The starting design was a 93-residue minibinder modelled against a Nudix hydrolase domain-containing protein from an unclassified Cellulomonas. All structures and binding outcomes described here came from computation, not experiment.

Target sequence: MKGTVEGRDRATRVAAYALCVDDGRVLLERWRSPNGPAWTLPGGALQFGEDPPTAVRREVLTRTSLVVEVRDVLGVDSWRASLVPSNRRSASTDTHAIRIVYAGRIVGGLLGDVDAAAERFGWVAVEALPHQLRAELVDSALAWAAVGALR

Starting design: MPESSGGKELVLELSDEDLKRVKEAVDKGEEPKLEDFKSKAEYIEFMYAYFLLAAYKDDDPDGPFDRLEILKSILEKDPDFKGYTQKYFKPSN

The predicted pose of the binder on its target:
């Protein structure tokens, strides 16, 4: 949803992600941040009319070349971020994101793409993550998965 | 059951001149490079605005909210940036 109300450009976005844990390692995407390599969950914004699990499968395939089986929802969070002009001559930009994280299991993929994609993603040991730069969502997802495992 | 984290809200304030530059970069799809800025702080501020506007435009090839979280973490944890969160990332009112 996008529009302008009282000098504010506003949009709500939905994104979906997969947390895939295998043998104590989590599948993460690498971003070259200002402070070096950083990790994020594979996923991204839903296309109009797209169901969230479909978005997860599409984004994981596109970003990692792997096929994910989408399982239970682990958690949902939201963000709101505003960009405000100092002298109030332009409209503010106000973006609201809803992010859905699913448990996922890798069930296929092209091994030949792993070498070409080595800069884009990797299996990162969960115990190594406290020393790695990463999106907060990675920590949230792992915490949600730990609560879910009690069931 | 899945848990929901409470809403997070960040406010970044920029001059009209800087907003114009960020908008132009987003419209061209040209992610700026660190070397083009006088300081890392100026670069991170610009990149934060860049990803925020990209998320607004629904033109998000690389997950702008993930990147916003990483940039926020850098600003909060790096002693060179102490105080920037009070200036640029204000609570919602």
């Amino acid at each position: 949803m996008k529009g302008t109300v009282e000098g504010r450009d506003r949009a709500t976005r939905v994104a979906a992600y997969a947390l895939c844990v295998d043998d104590g390692r989590v599948l993460l995407e690498r971003w070259r941040s200002p402070n070096g390599p950083a990790w994020t969950l594979p996923g991204g914004a839903l296309q109009f009319g797209e169901d969230p699990p479909t978005a997860v499968r599409r984004e994981v395939l596109t970003r990692t070349s792997l096929v994910v089986e989408v399982r239970d929802v682990l958690g949902v969070d939201s963000w709101r971020a505003s960009l405000v002009p100092s002298n109030r001559r332009s409209a503010s930009t106000d973006t609201h994101a809803i992010r859905i994280v699913y448990a996922g299991r890798i069930v296929g993929g092209l091994l030949g793409d792993v070498d070409a994609a080595a800069e884009r993603f990797g299996w990162v040991a969960v115990e190594a993550l406290p020393h790695q730069l990463r999106a907060e969502l990675v920590d949230s997802a792992l915490a949600w998965a730990a609560v879910g495992a009690l069931r | 059951m899945p848990e929901s984290s409470g809403g997070k809200e960040l406010v970044l304030e920029l001059s009209d001149e800087d907003l114009k530059r960020v908008k132009e970069a987003v419209d061209k799809g040209e992610e700026p490079k660190l070397e083009d800025f006088k300081s890392k702080a100026e670069y991170i501020e610009f990149m934060y605005a860049y990803f925020l506007l990209a998320a607004y435009k629904d033109d998000d090839p690389d997950g702008p909210f993930d990147r916003l979280e990483i940039l926020k973490s850098i600003l909060e944890k790096d002693p060179d940036f102490k105080g920037y969160t009070q200036k640029y990332f204000k609570p919602s009112n």

The binder's strand, from Lys8 to Leu14, paired through backbone hydrogen bonds with the target's Ser78 to Ser86 stretch. Binder helix 2 lay across target Ala81, Leu83 and Thr93. Helix 3 rested against target Trp31 and Trp79, with binder Asp66 and Glu69 both forming salt bridges to target Arg99.

Each mutant was built on the reference, the best design up to that point, and its mutations were carried forward only if it replaced that reference. Mutated positions are always the binder's, and the residues they contact are the target's.

## Mutant 1: Leu10Tyr

Leu10, in the binder's strand, lay against target Trp79 and made backbone hydrogen bonds with Arg80 and Ser82. With tyrosine, predicted affinity was essentially unchanged. The ring also reached Ala81, but the strand pairing stayed the same, suggesting that this position worked mainly through its backbone.

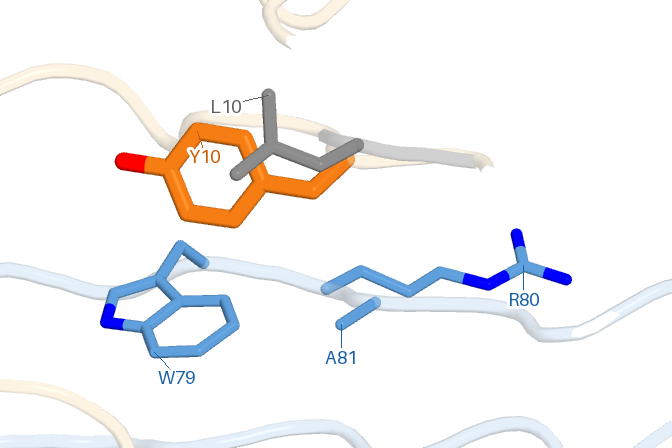
Leu10Tyr beside target Trp79, Arg80 and Ala81, with the old side chain gray, the new one orange and target residues blue. Dashes in these pictures mark polar contacts in a single prediction; the text follows the consensus of the predictions, so the two can differ.

## Mutant 2: Asp60Val

Asp60 sat in the loop between helices 2 and 3, with no lasting target contact. Valine was predicted to improve binding, and this mutant became the reference. Val60 had no stable partner either, so its own contacts did not explain the gain. Nearby, binder Phe65 reached target Ala81 and binder Asp66 hydrogen-bonded to target Thr40, perhaps because the loop had settled differently.

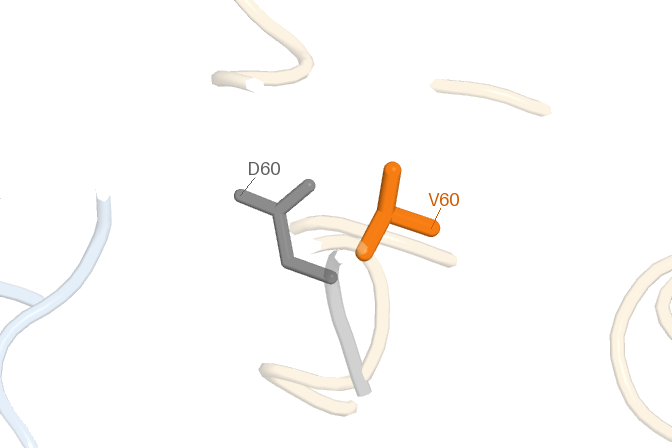
Asp60Val, with no target residue close enough to draw.

## Mutant 3: Leu10Met + Leu52Ile + Tyr56Gln + Asp66Glu

Leu10 now contributed only strand pairing. In helix 2, Leu52 touched target Ala81 and Leu83, while Tyr56 covered Asp9, Arg10, Ala11 and Thr93. Asp66, in helix 3, engaged Thr40 and Arg99. Predicted affinity increased, and all four mutations entered the reference.

Met10 kept the pairing, and Ile52 gained a backbone hydrogen bond to target Thr95. Gln56 hydrogen-bonded to Thr95 and the backbones of Asp9 and Asp94. Glu66 retained the Arg99 salt bridge, hydrogen-bonded to Tyr17, and lay against Trp31, Ala135 and Leu137. The added polar bonds plausibly helped, though this mutant could not apportion the credit.

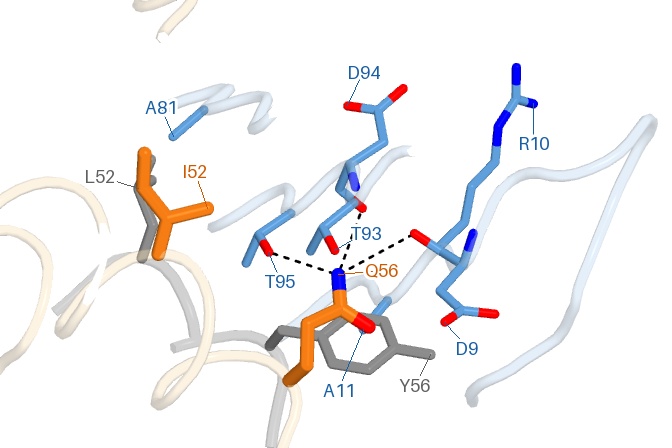
Tyr56Gln and Leu52Ile among target Asp9, Ala11, Ala81, Thr93, Asp94 and Thr95.

## Mutant 4: Ser4Ile

Ser4, in the binder's N-terminal tail, only grazed target Val76. The isoleucine mutant was level with the reference by the score. Ile4 made equally faint contact, so the added hydrophobic bulk apparently found little to bury.

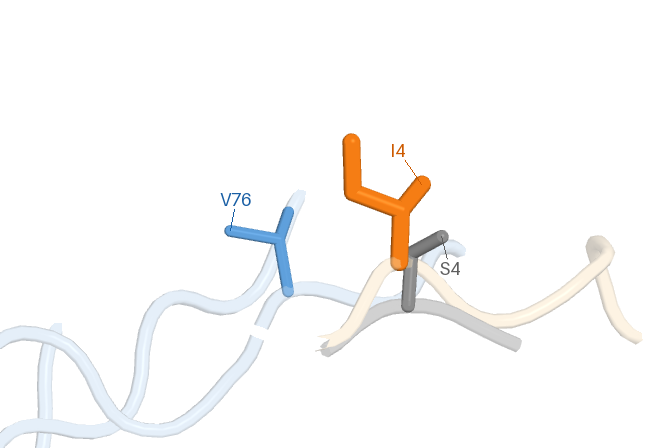
Ser4Ile near target Val76.

## Mutant 5: Leu12Arg + Asp62Ser + Glu69Lys + Ile74Tyr

Leu12 paired with the target strand and touched Leu83, and Asp62 formed a salt bridge with Arg63. Glu69 bonded to Trp79, Arg99 and the backbones of Glu136 and Leu137, while Ile74 rested on Pro34, Asn35 and Leu133. Predicted affinity decreased sharply.

No reliable bound arrangement emerged, so new contacts could not be assigned. Lysine at 69 would face a like charge in Arg99 and could not accept backbone hydrogen bonds as glutamate had. That made it a plausible cause, but the other three mutations could also have contributed.

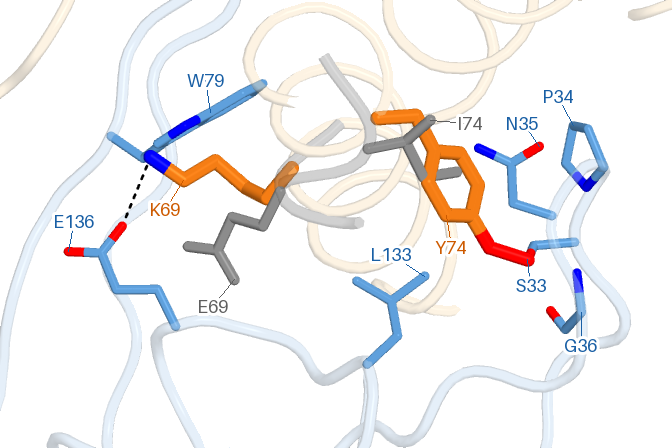
Glu69Lys and Ile74Tyr with target Pro34, Asn35, Trp79, Leu133 and Glu136.

## Mutant 6: Pro2Ala

Pro2, near the tip of the binder's tail, leaned on target Val73. Alanine made no appreciable difference to predicted binding. It kept that contact, so the rigid proline ring seemed unnecessary.

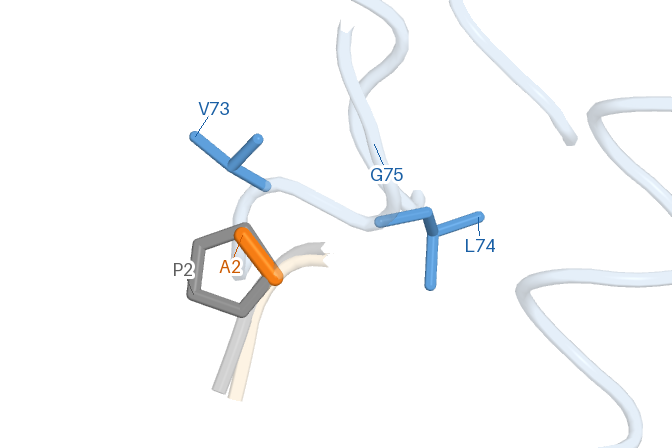
Pro2Ala beside target Val73, Leu74 and Gly75.

## Mutant 7: Met10Leu + Gly63Ser + Leu68Met + Thr85Ser

Met10 paired with target Arg80 and Ser82, and loop residue Gly63 brushed Trp31. Leu68 in helix 3 and Thr85 near the C-terminus had no persistent partners. Predicted affinity held steady.

Leu10 preserved the pairing, Ser63 skimmed target Thr40 and Arg63, Met68 reached Trp79, and Ser85 stayed clear. These positions probably tolerated conservative changes, although opposing effects could have cancelled.

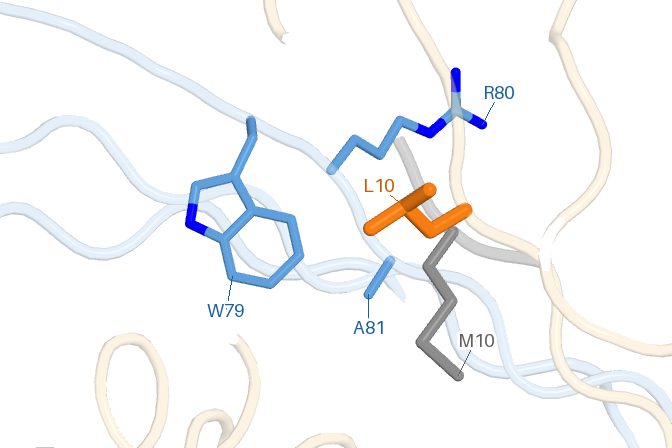
Met10Leu next to target Trp79, Arg80 and Ala81.

## Mutant 8: Tyr43Leu

Tyr43, in helix 2, sat against target Pro34. By the score, the leucine mutant was neither superior nor inferior. Leu43 met the same proline, suggesting that a nonpolar surface sufficed without the ring or hydroxyl.

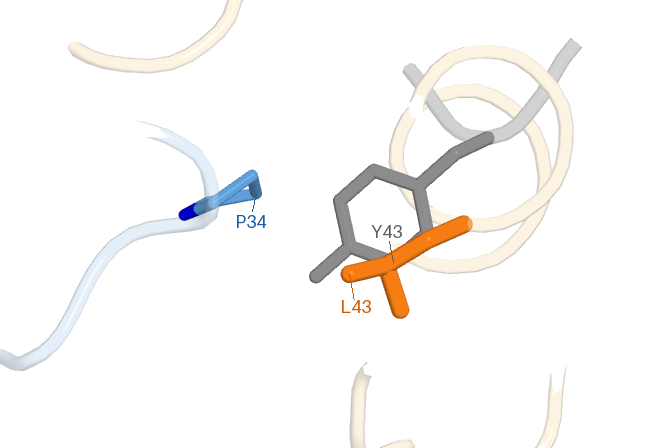
Tyr43Leu against target Pro34.

## Mutant 9: Asp16Ser

Asp16, in helix 1, hydrogen-bonded to Asn87 in a target loop. Serine left predicted binding about where it was. Its hydroxyl kept the bond, which apparently did not need a negative charge.

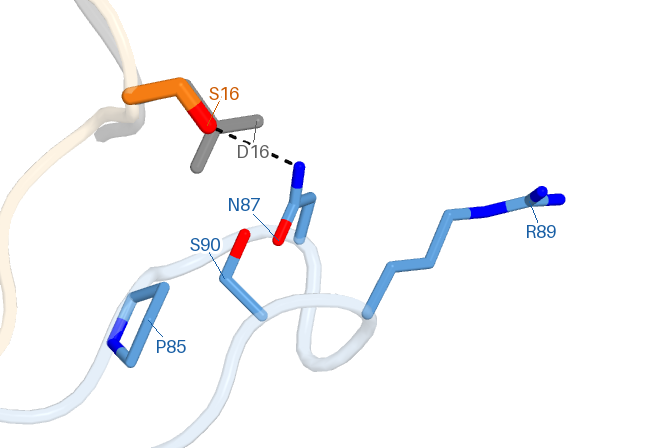
Asp16Ser near target Pro85, Asn87, Arg89 and Ser90.

## Mutant 10: Lys8Tyr + Glu9Asp + Met10Tyr + Glu66Arg

Lys8 paired with target Ser78 and Arg80, lay on Trp79 and formed a salt bridge with Glu136. Glu9 made only glancing contacts, Met10 continued the strand pairing, and Glu66 bonded to Tyr17 and Arg99. The combination was predicted to impair binding.

Tyr8 scarcely reached the target, and although Asp9 bonded to the Arg80 backbone, Tyr10 paired only with Ser82. Arg66 exchanged the Arg99 salt bridge for one with target Glu29, close to the like-charged Arg63. Both the frayed strand and the charge reversal may have been costly.

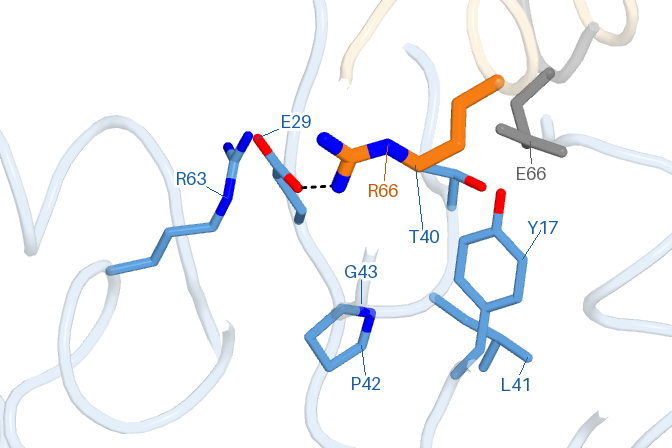
Glu66Arg among target Tyr17, Glu29, Thr40 and Arg63.

## Mutant 11: Lys8Met + Leu14Phe + Ile52Val + Ile74Thr

Lys8 and Leu14 held the two ends of the paired strand, the latter at target Val84 and Ser86. Ile52 touched Ala81 and Ser82, and Ile74 touched Pro34, Asn35 and Leu133. This mutant was inferior by the score.

Met8 lost the Glu136 salt bridge and Ser78 pairing, and Phe14 lost its backbone bonds. Val52 shifted to Leu83, while Thr74 retained only Asn35. Looser strand ends and thinner nonpolar packing were both plausible causes.

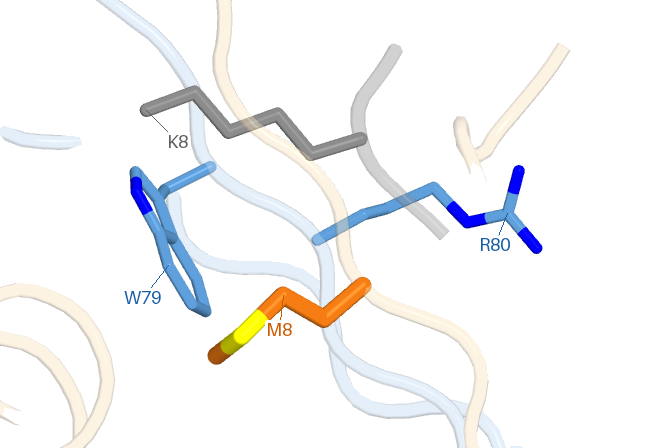
Lys8Met near target Trp79 and Arg80, with the old binder laid onto the new pose.

## Mutant 12: Ser4Phe + Phe65Leu + Glu66Arg + Ile74Val

Ser4 was marginal to the interface. In helix 3, Phe65 rested on target Trp79, Thr95 and Ala97, Glu66 bonded to Tyr17 and Arg99, and Ile74 met the Pro34 loop. Predicted affinity decreased.

Phe4 settled on target Val76, but Leu65 gave up Ala97 for Arg13 and Val74 gave up Pro34 for Ser33. Arg66 again turned to Glu29, near Arg63, and binder Glu69 lost its hydrogen bond to target Trp79. The recurrence cast suspicion on Arg66 without isolating it.

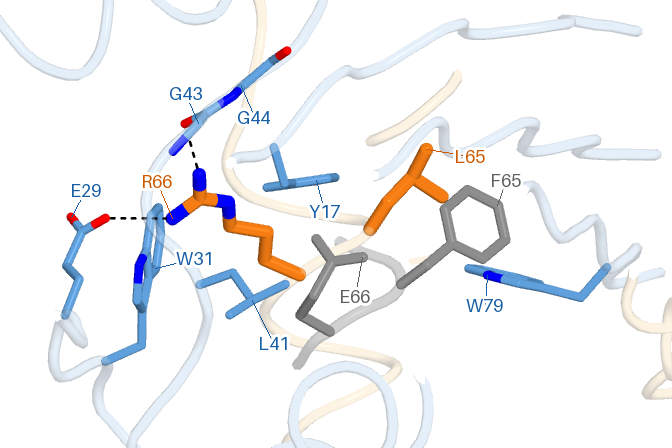
Glu66Arg and Phe65Leu with target Tyr17, Glu29, Trp31 and Trp79.

## Mutant 13: Phe81Ile

Phe81 lay in the binder's C-terminal loop and had no regular contact with the target. Isoleucine proved superior by the score and was carried into the reference. Ile81 also stayed off the target, so any benefit was presumably indirect. Elsewhere, binder Lys8 gained a salt bridge to target Asp77 and binder Met10 reached target Trp79, while the N-terminal tail lost some backbone bonds.

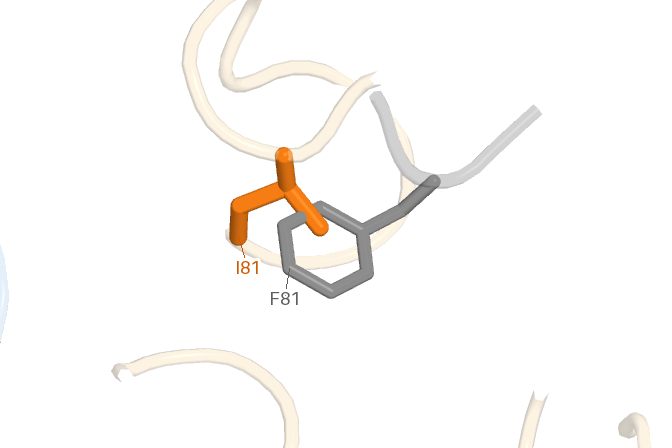
Phe81Ile, with the old binder laid onto the new pose and no target residue near enough to draw.

## Mutant 14: Glu66Asp

Glu66 bonded to target Tyr17 and Arg99 while lying against Trp31, Ala135 and Leu137. Shortening it by one methylene was predicted to impair binding. Asp66 contacted only Thr40. Because the charge was unchanged, reach appeared to matter: aspartate had bridged to Arg99 in earlier designs, but without glutamate's hydrogen bond to Tyr17. This also suggested that Glu66 had contributed to the gain in mutant 3.

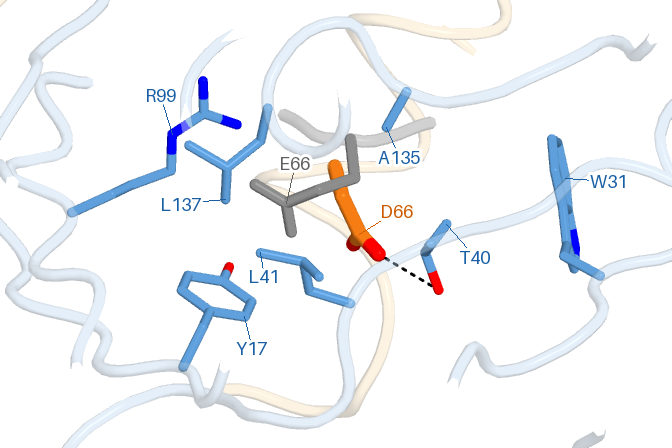
Glu66Asp among target Tyr17, Trp31, Thr40, Arg99, Ala135 and Leu137.

## Mutant 15: Leu14Val + Asp16Glu + Ile52Val + Val60Ala

Leu14 paired with target Val84 and Ser86, and Asp16 bonded to Asn87 and Ser90. Ile52 spanned Ala81 to Leu83, and Val60 by now touched Arg13. Together, the mutations lowered predicted affinity.

Val14 kept its pairing and Glu16 still bonded to Ser90, but Val52 lost Ser82 and Ala60 hardly reached Arg13. Trimming three nonpolar side chains probably loosened the packing, though no single one could be blamed.

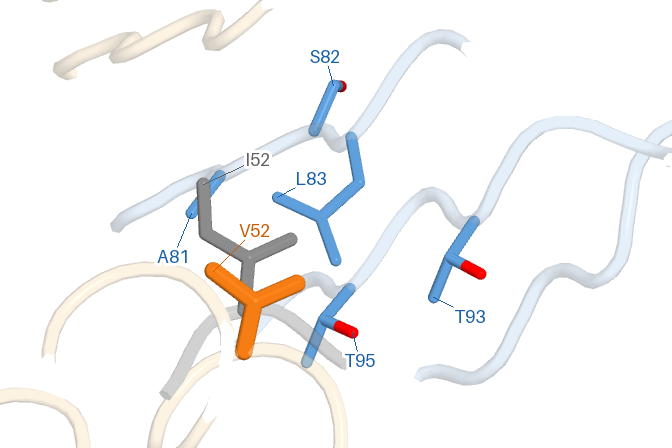
Ile52Val beside target Ala81, Ser82, Leu83, Thr93 and Thr95.

## Mutant 16: Phe65Pro

Phe65, early in helix 3, covered target Trp79, Thr95 and Ala97. Proline was predicted to impair binding severely. Pro65 touched only Trp79, and binder Lys8 lost its contacts with target Ser78, Trp79 and Glu136. Removing the large ring likely left a gap over the target's sheet, and proline may also have distorted the backbone.

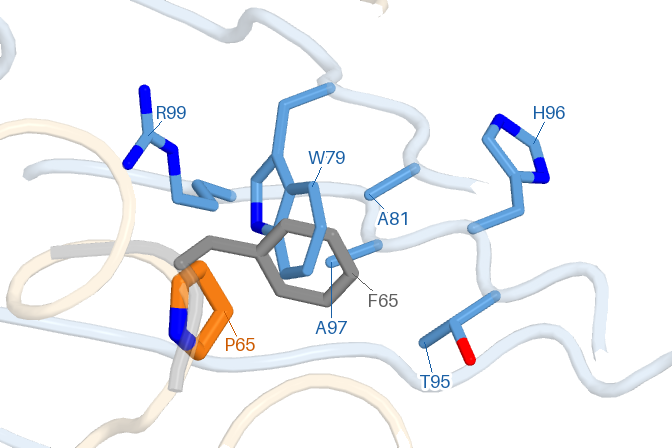
Phe65Pro near target Trp79, Ala81, Thr95, Ala97 and Arg99.

## Mutant 17: Ile70Val

Ile70, in helix 3, nestled among target Trp31, Ala38, Leu133, Arg134 and Ala135. With valine, predicted affinity decreased. Val70 lost Arg134 while keeping the rest, suggesting a snug site in which even one carbon mattered.

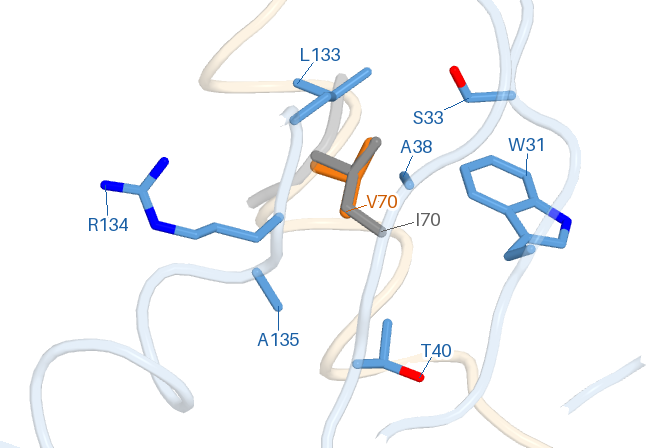
Ile70Val among target Trp31, Ala38, Leu133, Arg134 and Ala135.

## What the predictions favor

The best design was mutant 13, carrying Leu10Met + Leu52Ile + Tyr56Gln + Asp60Val + Asp66Glu + Phe81Ile. By the score, it was far superior to the start, and its interface was modelled with confidence.

Final design: MPESSGGKEMVLELSDEDLKRVKEAVDKGEEPKLEDFKSKAEYIEFMYAYFILAAQKDDVPDGPFERLEILKSILEKDPDIKGYTQKYFKPSN

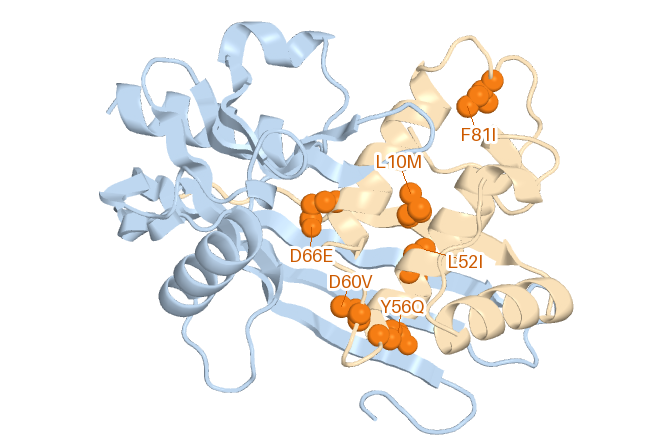
The whole final complex, with the target pale blue, the binder pale orange and side chains differing from the start as orange spheres.

The predictions favored three features of helix 3, each tested by a single mutation: the large Phe65 over target Trp79, Thr95 and Ala97; the long, acidic Glu66 reaching target Tyr17 and Arg99; and the hydrophobic Ile70 between target Trp31 and Ala135. Proline at 65 and shorter side chains at 66 or 70 were disfavored. Combined mutants also argued, less directly, for keeping Glu69 and avoiding positive charge at 66 or 69.

The models further favored an intact strand along target Ser78 to Ser86, with binder Lys8 near target Asp77 and Glu136. Nonpolar isoleucines at binder positions 52 and 74 and a hydrogen-bonding glutamine at 56 suited the surface, though none was tested alone. Positions 2, 4, 10, 16 and 43 tolerated the single substitutions tried, whereas Val60 and Ile81 were each predicted to improve binding for reasons that direct contacts did not explain.